Mutating a nanobody against the quinol monooxygenase YgiN

The target was the quinol monooxygenase YgiN from Bacteroidota.

Target sequence: MKAVKVTYTVAREFAEKNNQNIQAFLEEVKAIGDHGMRYHVFLAEDGKTFTHLSIYNNDASQKRFLALKTFLTFQQQRDENLESEPRIEALNLLHTSHAVFN

Starting nanobody, numbered sequentially along the chain: QVQLQESGGGLVQAGGSLRLSCAASGRTFVNYAMGWFRQAPGKEREFVAAVKRSDGSTYYADSVKGRFTISRDNAKNTVFLQMNSLKPEDTAVYYCAGIREFPPDIPPEAVNYWGKGTQVTVSS

Structure prediction before any mutation:
């Protein structure tokens, strides 16, 4: 089980497009069915700082996600519209209130 | 616009050495994992080596371990591949790769930025 946190800020005029691109790749993930992922995206009160929190049950689930065309499109367009470089943190899951996976 | 430019390819006899360089422009890659892939004629592009951003850890395909060494110079925005004890099987186009997300052995489809490629030919 692996967890990753990514935080970044985009230009304000790109924030809505960034949200749409995130919706698109999450729709592709949902279409997989049993995808082995828990993926949450948060928007800060400034309307332009995004935090992605992802949990993968194994390496294969993560590799499949990273190869999705919609995710790569999201990354490319985000990278063209950054105010600062993303901060990427690998995390260890210590405690949960509920089972993350069945 | 982001560009990765490889250099240092060429023709070399088996047992020889080459050093590939990849210069990045258009953005800094200090926060990326950087790597090398290769593609022989008629084959799929395959992972060769990567170096992580966070702790500088290096990863190698089994076929090149002990012969190839990856390194990076973040101040010059450049990654290198030292290739020693070259074999005819190493003949391929070598591509520099920039990768935002881990794991380092991601499939080619998950690579964020590709270089143009440099030919390496190892003669018997």
């Amino acid at each position: 089980m692996k967890a990753v946190k990514v935080t970044y800020t985009v230009a304000r005029e790109f924030a809505e497009k960034n949200n749409q691109n995130i919706q698109a790749f999450l729709e592709e993930v949902k279409a997989i069915g049993d995808h082995g992922m828990r993926y949450h995206v948060f928007l800060a009160e400034d309307g332009k700082t995004f935090t992605h929190l992802s949990i993968y049950n194994n390496d294969a689930s993560q590799k499949r996600f990273l190869a999705l065309k919609t995710f790569l499109t999201f990354q490319q367009q985000r990278d063209e519209n950054l105010e600062s470089e993303p901060r990427i943190e690998a995390l260890n899951l210590l405690h949960t209130s509920h089972a993350v996976f069945n | 616009q982001v560009q990765l430019q490889e250099s240092g390819g060429g023709l070399v006899q088996a047992g020889g050495s080459l050093r590939l360089s990849c210069a990045a422009s258009g953005r800094t890659f200090v926060n990326y994992a950087m790597g090398w892939f290769r593609q022989a004629p008629g084959k799929e592009r395959e992972f060769v080596a990567a170096v992580k951003r966070s702790d500088g850890s290096t990863y190698y395909a089994d076929s090149v371990k002990g012969r190839f060494t990856i390194s990076r110079d973040n101040a010059k925005n450049t990654v290198f591949l030292q290739m020693n004890s070259l074999k005819p099987e190493d003949t391929a186009v070598y591509y520099c790769a920039g990768i935002r997300e881990f794991p380092p052995d991601i499939p080619p489809e998950a690579v964020n930025y590709w270089g143009k490629g440099t030919q390496v030919t190892v003669s018997s």

All structures and effects described here are model predictions, and none was measured experimentally.

The first mutant was D105I/Y113M, both in CDR3. The binder's Asp105 had packed against the target's Lys63 and formed a salt bridge with it, while Tyr113 had no stable contact. If tested, this mutant would be expected to fall far behind the starting design, which remained the template. It could not be placed reliably on the target. Losing the charge pair was a plausible cause, although the two mutations were not separated.

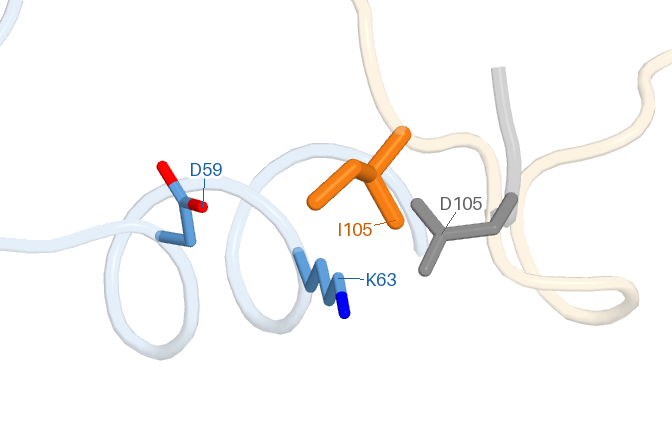
D105I near the target's Asp59 and Lys63, with the old side chain gray, the new one orange and target residues blue. Here and below, any dashes link polar atoms that lie close in one sampled model; the text goes by what most predictions agree on, which may be fewer bonds.

A110Y replaced a CDR3 alanine that rested on the target's helical Leu66. Following this mutation, the binder was predicted to bind much more weakly, and the template was kept. No dependable binding mode emerged, suggesting that a tyrosine ring was too bulky for the space against the helix.

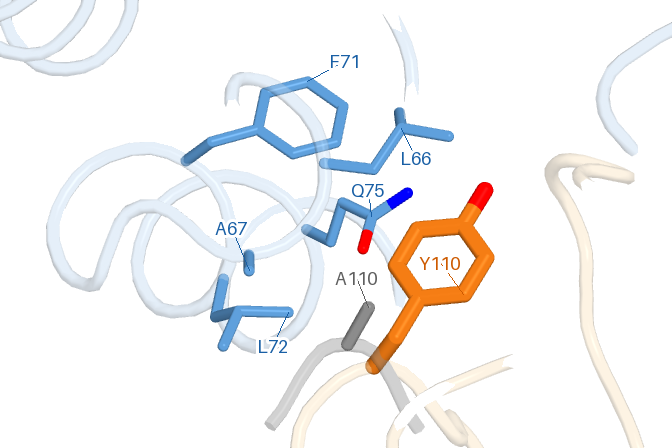
A110Y with the target's Leu66, Ala67, Phe71, Leu72 and Gln75.

In N31L/R100S, Asn31 of CDR1 had only grazed the target's Glu85. Arg100 of CDR3 had packed against the target's Asp79 and Pro86 and formed salt bridges with Asp79 and Glu85, but it also lay near the like-charged Arg78. The predicted verdict was a gain, and this mutant became the template. Ser100 hydrogen-bonded to Asp79, Leu31 found no lasting partner, and the binder's Phe29 settled onto the target's Leu82, Ser84 and Glu85. Relief of repulsion and the new aromatic packing may have outweighed the lost salt bridges, though neither mutation could be credited alone.

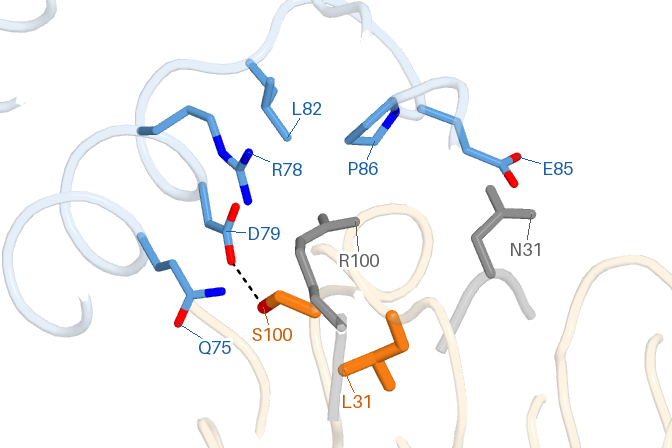
R100S and N31L with the target's Gln75, Arg78, Asp79, Leu82, Glu85 and Pro86.

R27S/F102M changed Arg27 in CDR1, which hydrogen-bonded to the target backbone at Asp79 and Leu82, and Phe102 in CDR3, which lay against Val4 on a target strand. The substitutions were predicted to reduce affinity and were discarded. Ser27 had no persistent contact, and Met102 only brushed the target's Gln62 and Leu66. Lost backbone bonds, lost aromatic packing or both could have been responsible.

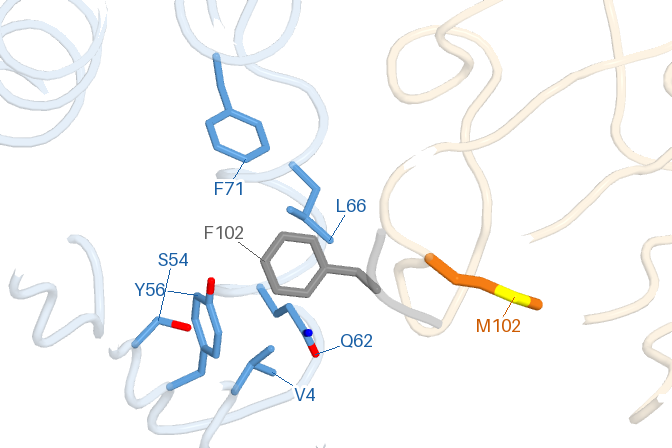
F102M with the target's Val4, Ser54, Tyr56, Gln62, Leu66 and Phe71.

P107G removed a CDR3 proline that packed against the target's Lys63. In a test, this mutant would be expected to trail the template by a wide margin, so Pro107 stayed. The modelled complex became uncertain. Proline restrains the backbone whereas glycine frees it, so the mutation probably cost both a packing surface and some of the loop's shape.

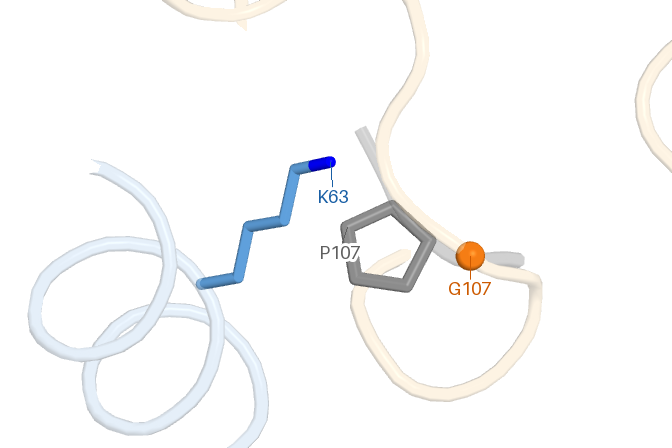
P107G beside the target's Lys63.

V30S/P103I altered Val30 in CDR1, which sat against the target's Asp79, and Pro103 in CDR3, which sat against its Gln62. Following these mutations, the binder was predicted to bind much more strongly, and it became the template. Its position on the target shifted. Ile103 packed across Gln62, Lys63 and Leu66, while Ser30 just reached Glu85. The binder's Leu31 now lay on Asp79, Leu82 and Glu85, although Arg27 lost its bond to the Asp79 backbone and Phe29 left Leu82 and Ser84. Isoleucine plausibly suited the nonpolar surface formed by Leu66 and the carbon stems of its polar neighbors, but the gain belonged to the pair.

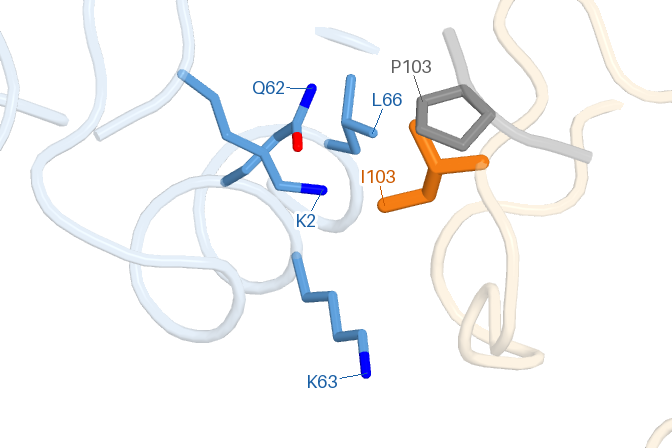
P103I with the target's Lys2, Gln62, Lys63 and Leu66.

L31I/P107R changed the leucine that had just settled on the target's Asp79, Leu82 and Glu85, along with the proline on its Lys63. The computed verdict was a loss, and the template stood. Ile31 held no stable contact, and Arg107 only skimmed the target's Lys63, Arg64 and Ala67. The binder's Asp105 regained its salt bridge to Lys63, which was evidently not enough. Isoleucine's different branching may have fitted poorly, and arginine both removed the proline ring and brought positive charge toward a basic patch.

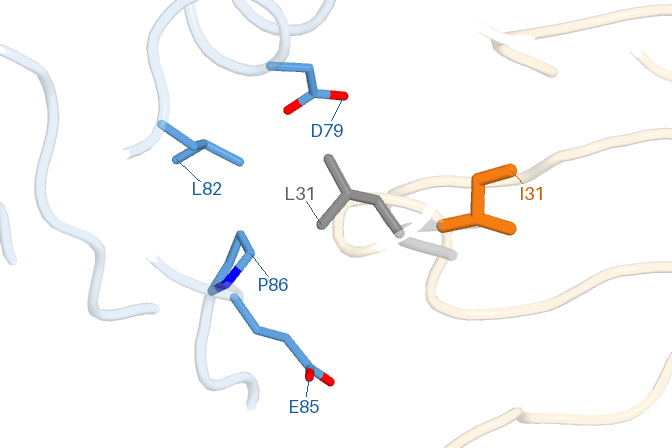
L31I with the target's Asp79, Leu82, Glu85 and Pro86.

S100G/D105Y replaced Ser100, which in this template hydrogen-bonded to the target's Arg78, and Asp105, now only at the fringe of its Lys63. The substitutions were predicted to reduce affinity sharply and were dropped. Gly100 made faint contact with the target's Gln75 and Ile88, and Tyr105 did little more than graze Lys63. The mutant had given up a hydroxyl and a complementary charge without gaining real packing, which probably explained the decline.

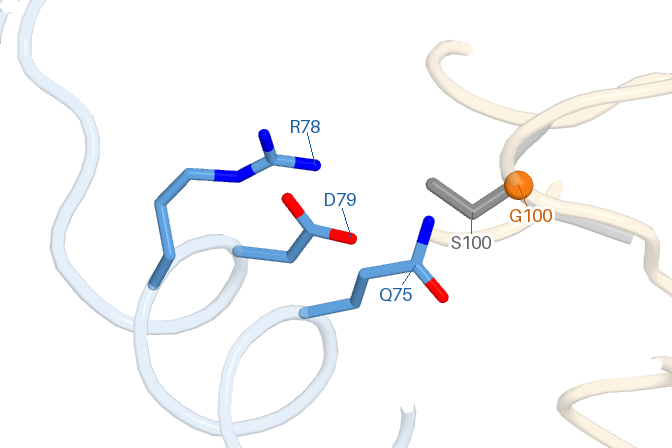
S100G with the target's Gln75, Arg78 and Asp79.

T28Q lengthened a CDR1 residue that made only glancing contact with the target's Asp79. If tested, it would be expected to come out about level with the template, and it was not adopted. Gln28 came near the target's Asp79, Glu80 and Leu82 without engaging any firmly, as might be expected at the rim of an interface.

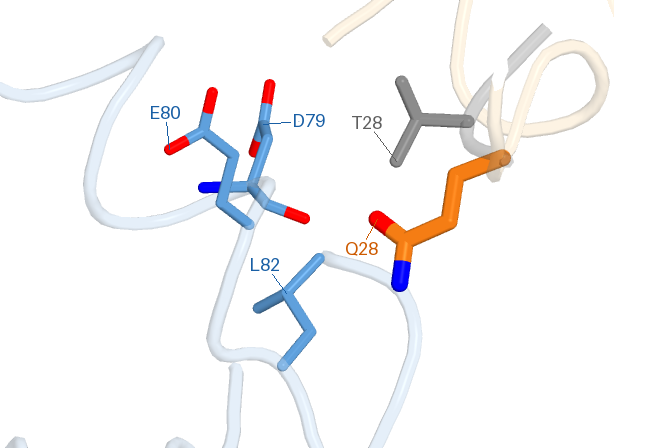
T28Q with the target's Asp79, Glu80 and Leu82.

S100R/A110V restored the original arginine in place of the serine bonded to the target's Arg78, and enlarged the alanine on its Leu66. Following these mutations, predicted binding was far weaker, so the template was retained. Arg100 packed on Gln75 and Pro86 and formed a salt bridge with Asp79, but again lay close to Arg78. Val110 touched Leu66 and Ala67, while the binder's Ile103 lost Gln62. The added contacts thus did not help, perhaps because repulsion returned or because valine nudged CDR3 out of place.

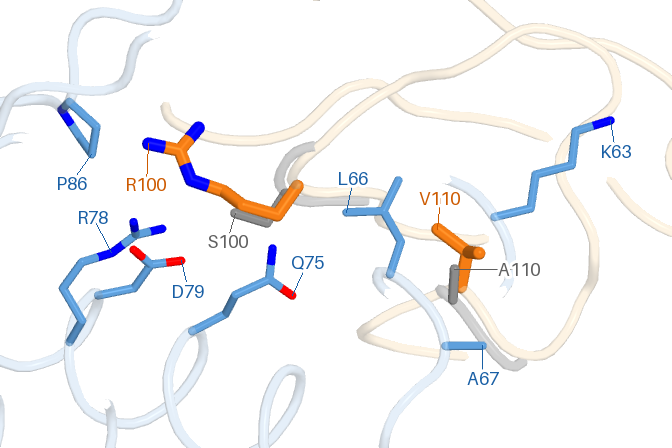
S100R and A110V with the target's Lys63, Leu66, Ala67, Gln75, Arg78, Asp79 and Pro86.

I103Q put a polar side chain where isoleucine had spanned the target's Gln62, Lys63 and Leu66. The predicted verdict was a large loss, and Ile103 was kept. Gln103 only brushed the target's Val4 and Gln62. Elsewhere, the binder's Ser100 picked up Gln75 and Asp79, Glu101 traded Leu66 for Val6, and Leu31 lost Asp79 and Glu85. As a single mutation, this gave good reason to think that hydrophobic packing at position 103 helped seat the whole binder.

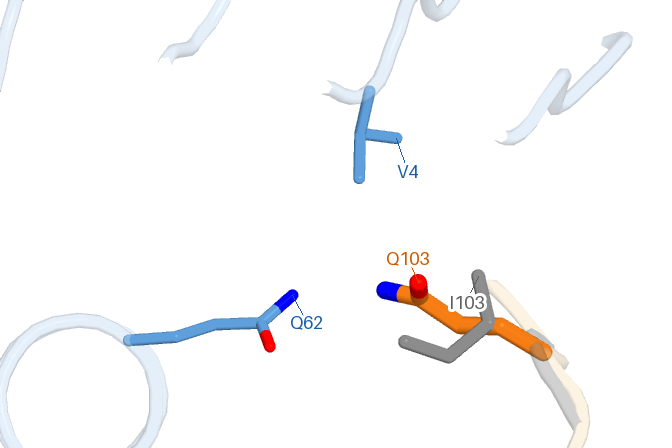
I103Q with the target's Val4 and Gln62, the old binder overlaid on the new pose.

D105Q/P107Y changed two residues facing the target's Lys63, which Asp105 touched lightly and Pro107 packed against. The substitutions were predicted to reduce affinity greatly and were not carried forward. The mutant had no convincing placement on the target. As with glycine and arginine at position 107, losing the proline was a likely contributor, though removing the nearby negative charge may also have mattered.

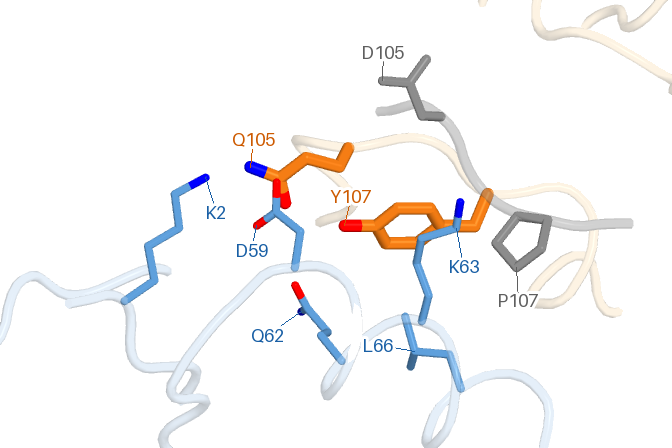
P107Y and D105Q with the target's Lys2, Asp59, Gln62, Lys63 and Leu66.

E101Y/A110L enlarged two CDR3 residues. Glu101 had lain against the target's Leu66 and Ile88, and Ala110 against Leu66. If tested, this mutant would be expected to finish far behind the template, which stayed unchanged. No well-defined complex was obtained. Crowding around Leu66 would fit the results with tyrosine and valine at position 110, but the share due to Tyr101 was unknown.

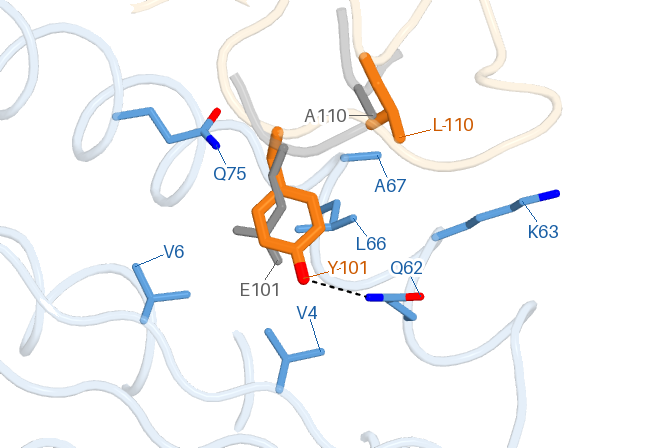
E101Y and A110L with the target's Val4, Val6, Gln62, Lys63, Leu66, Ala67 and Gln75.

R53K/Y113N changed Arg53 in CDR2, which formed a salt bridge with the target's Glu85, and Tyr113, which skirted its Gln76 and Glu80. Following these mutations, the binder was predicted to bind about as strongly as before, and the template was kept. Neither new residue held a stable contact. The salt bridge therefore seemed dispensable, possibly because water competes well for exposed charges.

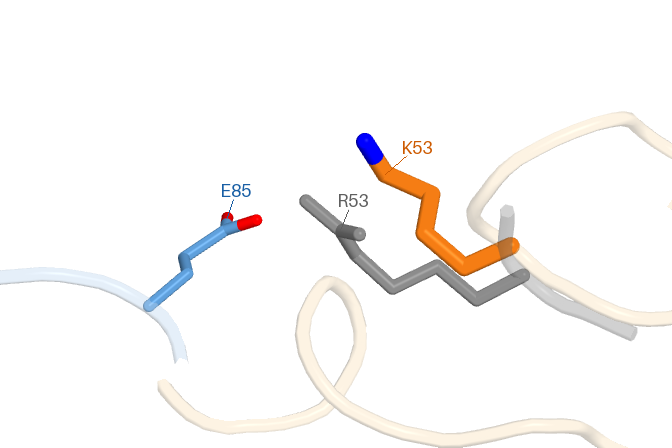
R53K beside the target's Glu85.

Y32A removed a CDR1 tyrosine that hydrogen-bonded to the target's Asp79. The predicted verdict was a gain, and this mutant became the template. Ala32 made only slight contact with the target's Ile88, and the binder's Leu31 left Asp79, Leu82 and Glu85. In exchange, Arg27 packed on Glu80 and bonded to the Leu82 backbone, and Phe29 returned to Leu82. Removing the ring may have let CDR1 settle more favorably, at the acceptable price of a hydrogen bond.

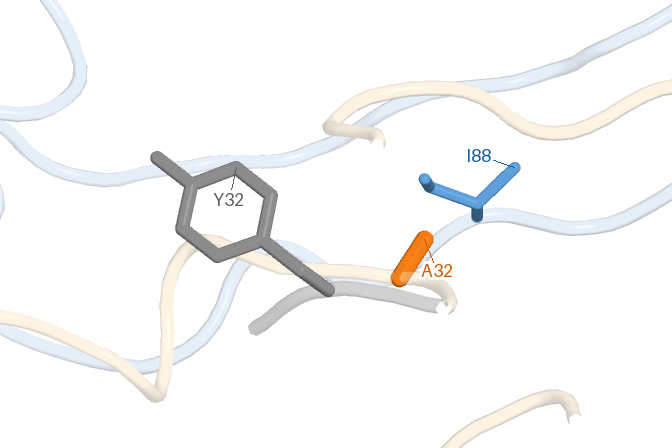
Y32A with the target's Ile88, the old binder overlaid on the new pose.

R27T shortened the arginine that packed on the target's Glu80 and bonded to its backbone at Asp79 and Leu82. The substitution was predicted to be roughly neutral for affinity and was not adopted. Thr27 kept the bond to the Asp79 backbone, which suggested that hydrogen bonding here mattered more than length or charge. Serine had not held that bond earlier, although in a different template and alongside F102M.

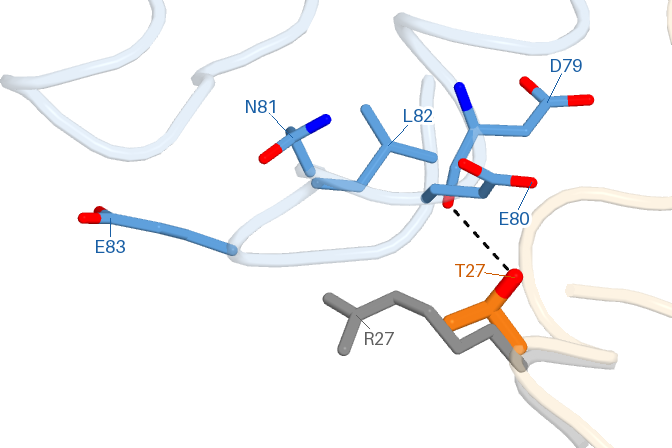
R27T with the target's Asp79, Glu80, Asn81, Leu82 and Glu83.

The best design overall carried V30S, N31L, Y32A, R100S and P103I. It was predicted to bind far better than the starting nanobody, with a confidently modelled interface.

Final sequence: QVQLQESGGGLVQAGGSLRLSCAASGRTFSLAAMGWFRQAPGKEREFVAAVKRSDGSTYYADSVKGRFTISRDNAKNTVFLQMNSLKPEDTAVYYCAGISEFIPDIPPEAVNYWGKGTQVTVSS

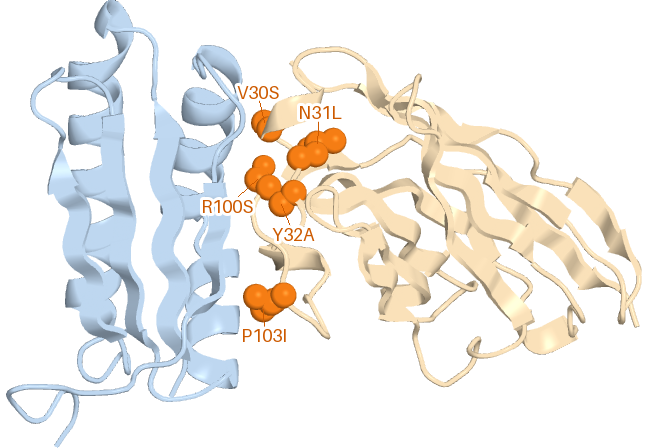
The final complex, with the target pale blue, the binder pale orange and side chains that differ from the start shown as orange spheres.

The predictions favored a binder that held two areas of this target. On the helix bearing Gln62, Lys63 and Leu66, they favored a branched hydrophobic side chain at binder position 103, proline at 107 and a small alanine at 110, with Glu101 also resting on Leu66. Phe102 and Asp105 were best left alone, although each was only changed alongside another residue.

Along the target's stretch from Gln75 to Glu85, the predictions favored a small, neutral hydrogen-bonding residue at binder position 100, where serine served between Arg78 and Asp79. They also favored a partner for the target backbone at 27, either arginine or threonine, and a small side chain at 32. In the final model, Phe29 covered Leu82, Ser84 and Glu85, Ser30 and Tyr113 met Asp79, and Asn112 bonded to Gln75. Positions 28, 53 and 113 appeared tolerant of the changes tried in the later templates. The changes to avoid, by these predictions, were added bulk at 110, a polar residue at 103, loss of Pro107 and, less certainly, a positive charge beside the target's Arg78.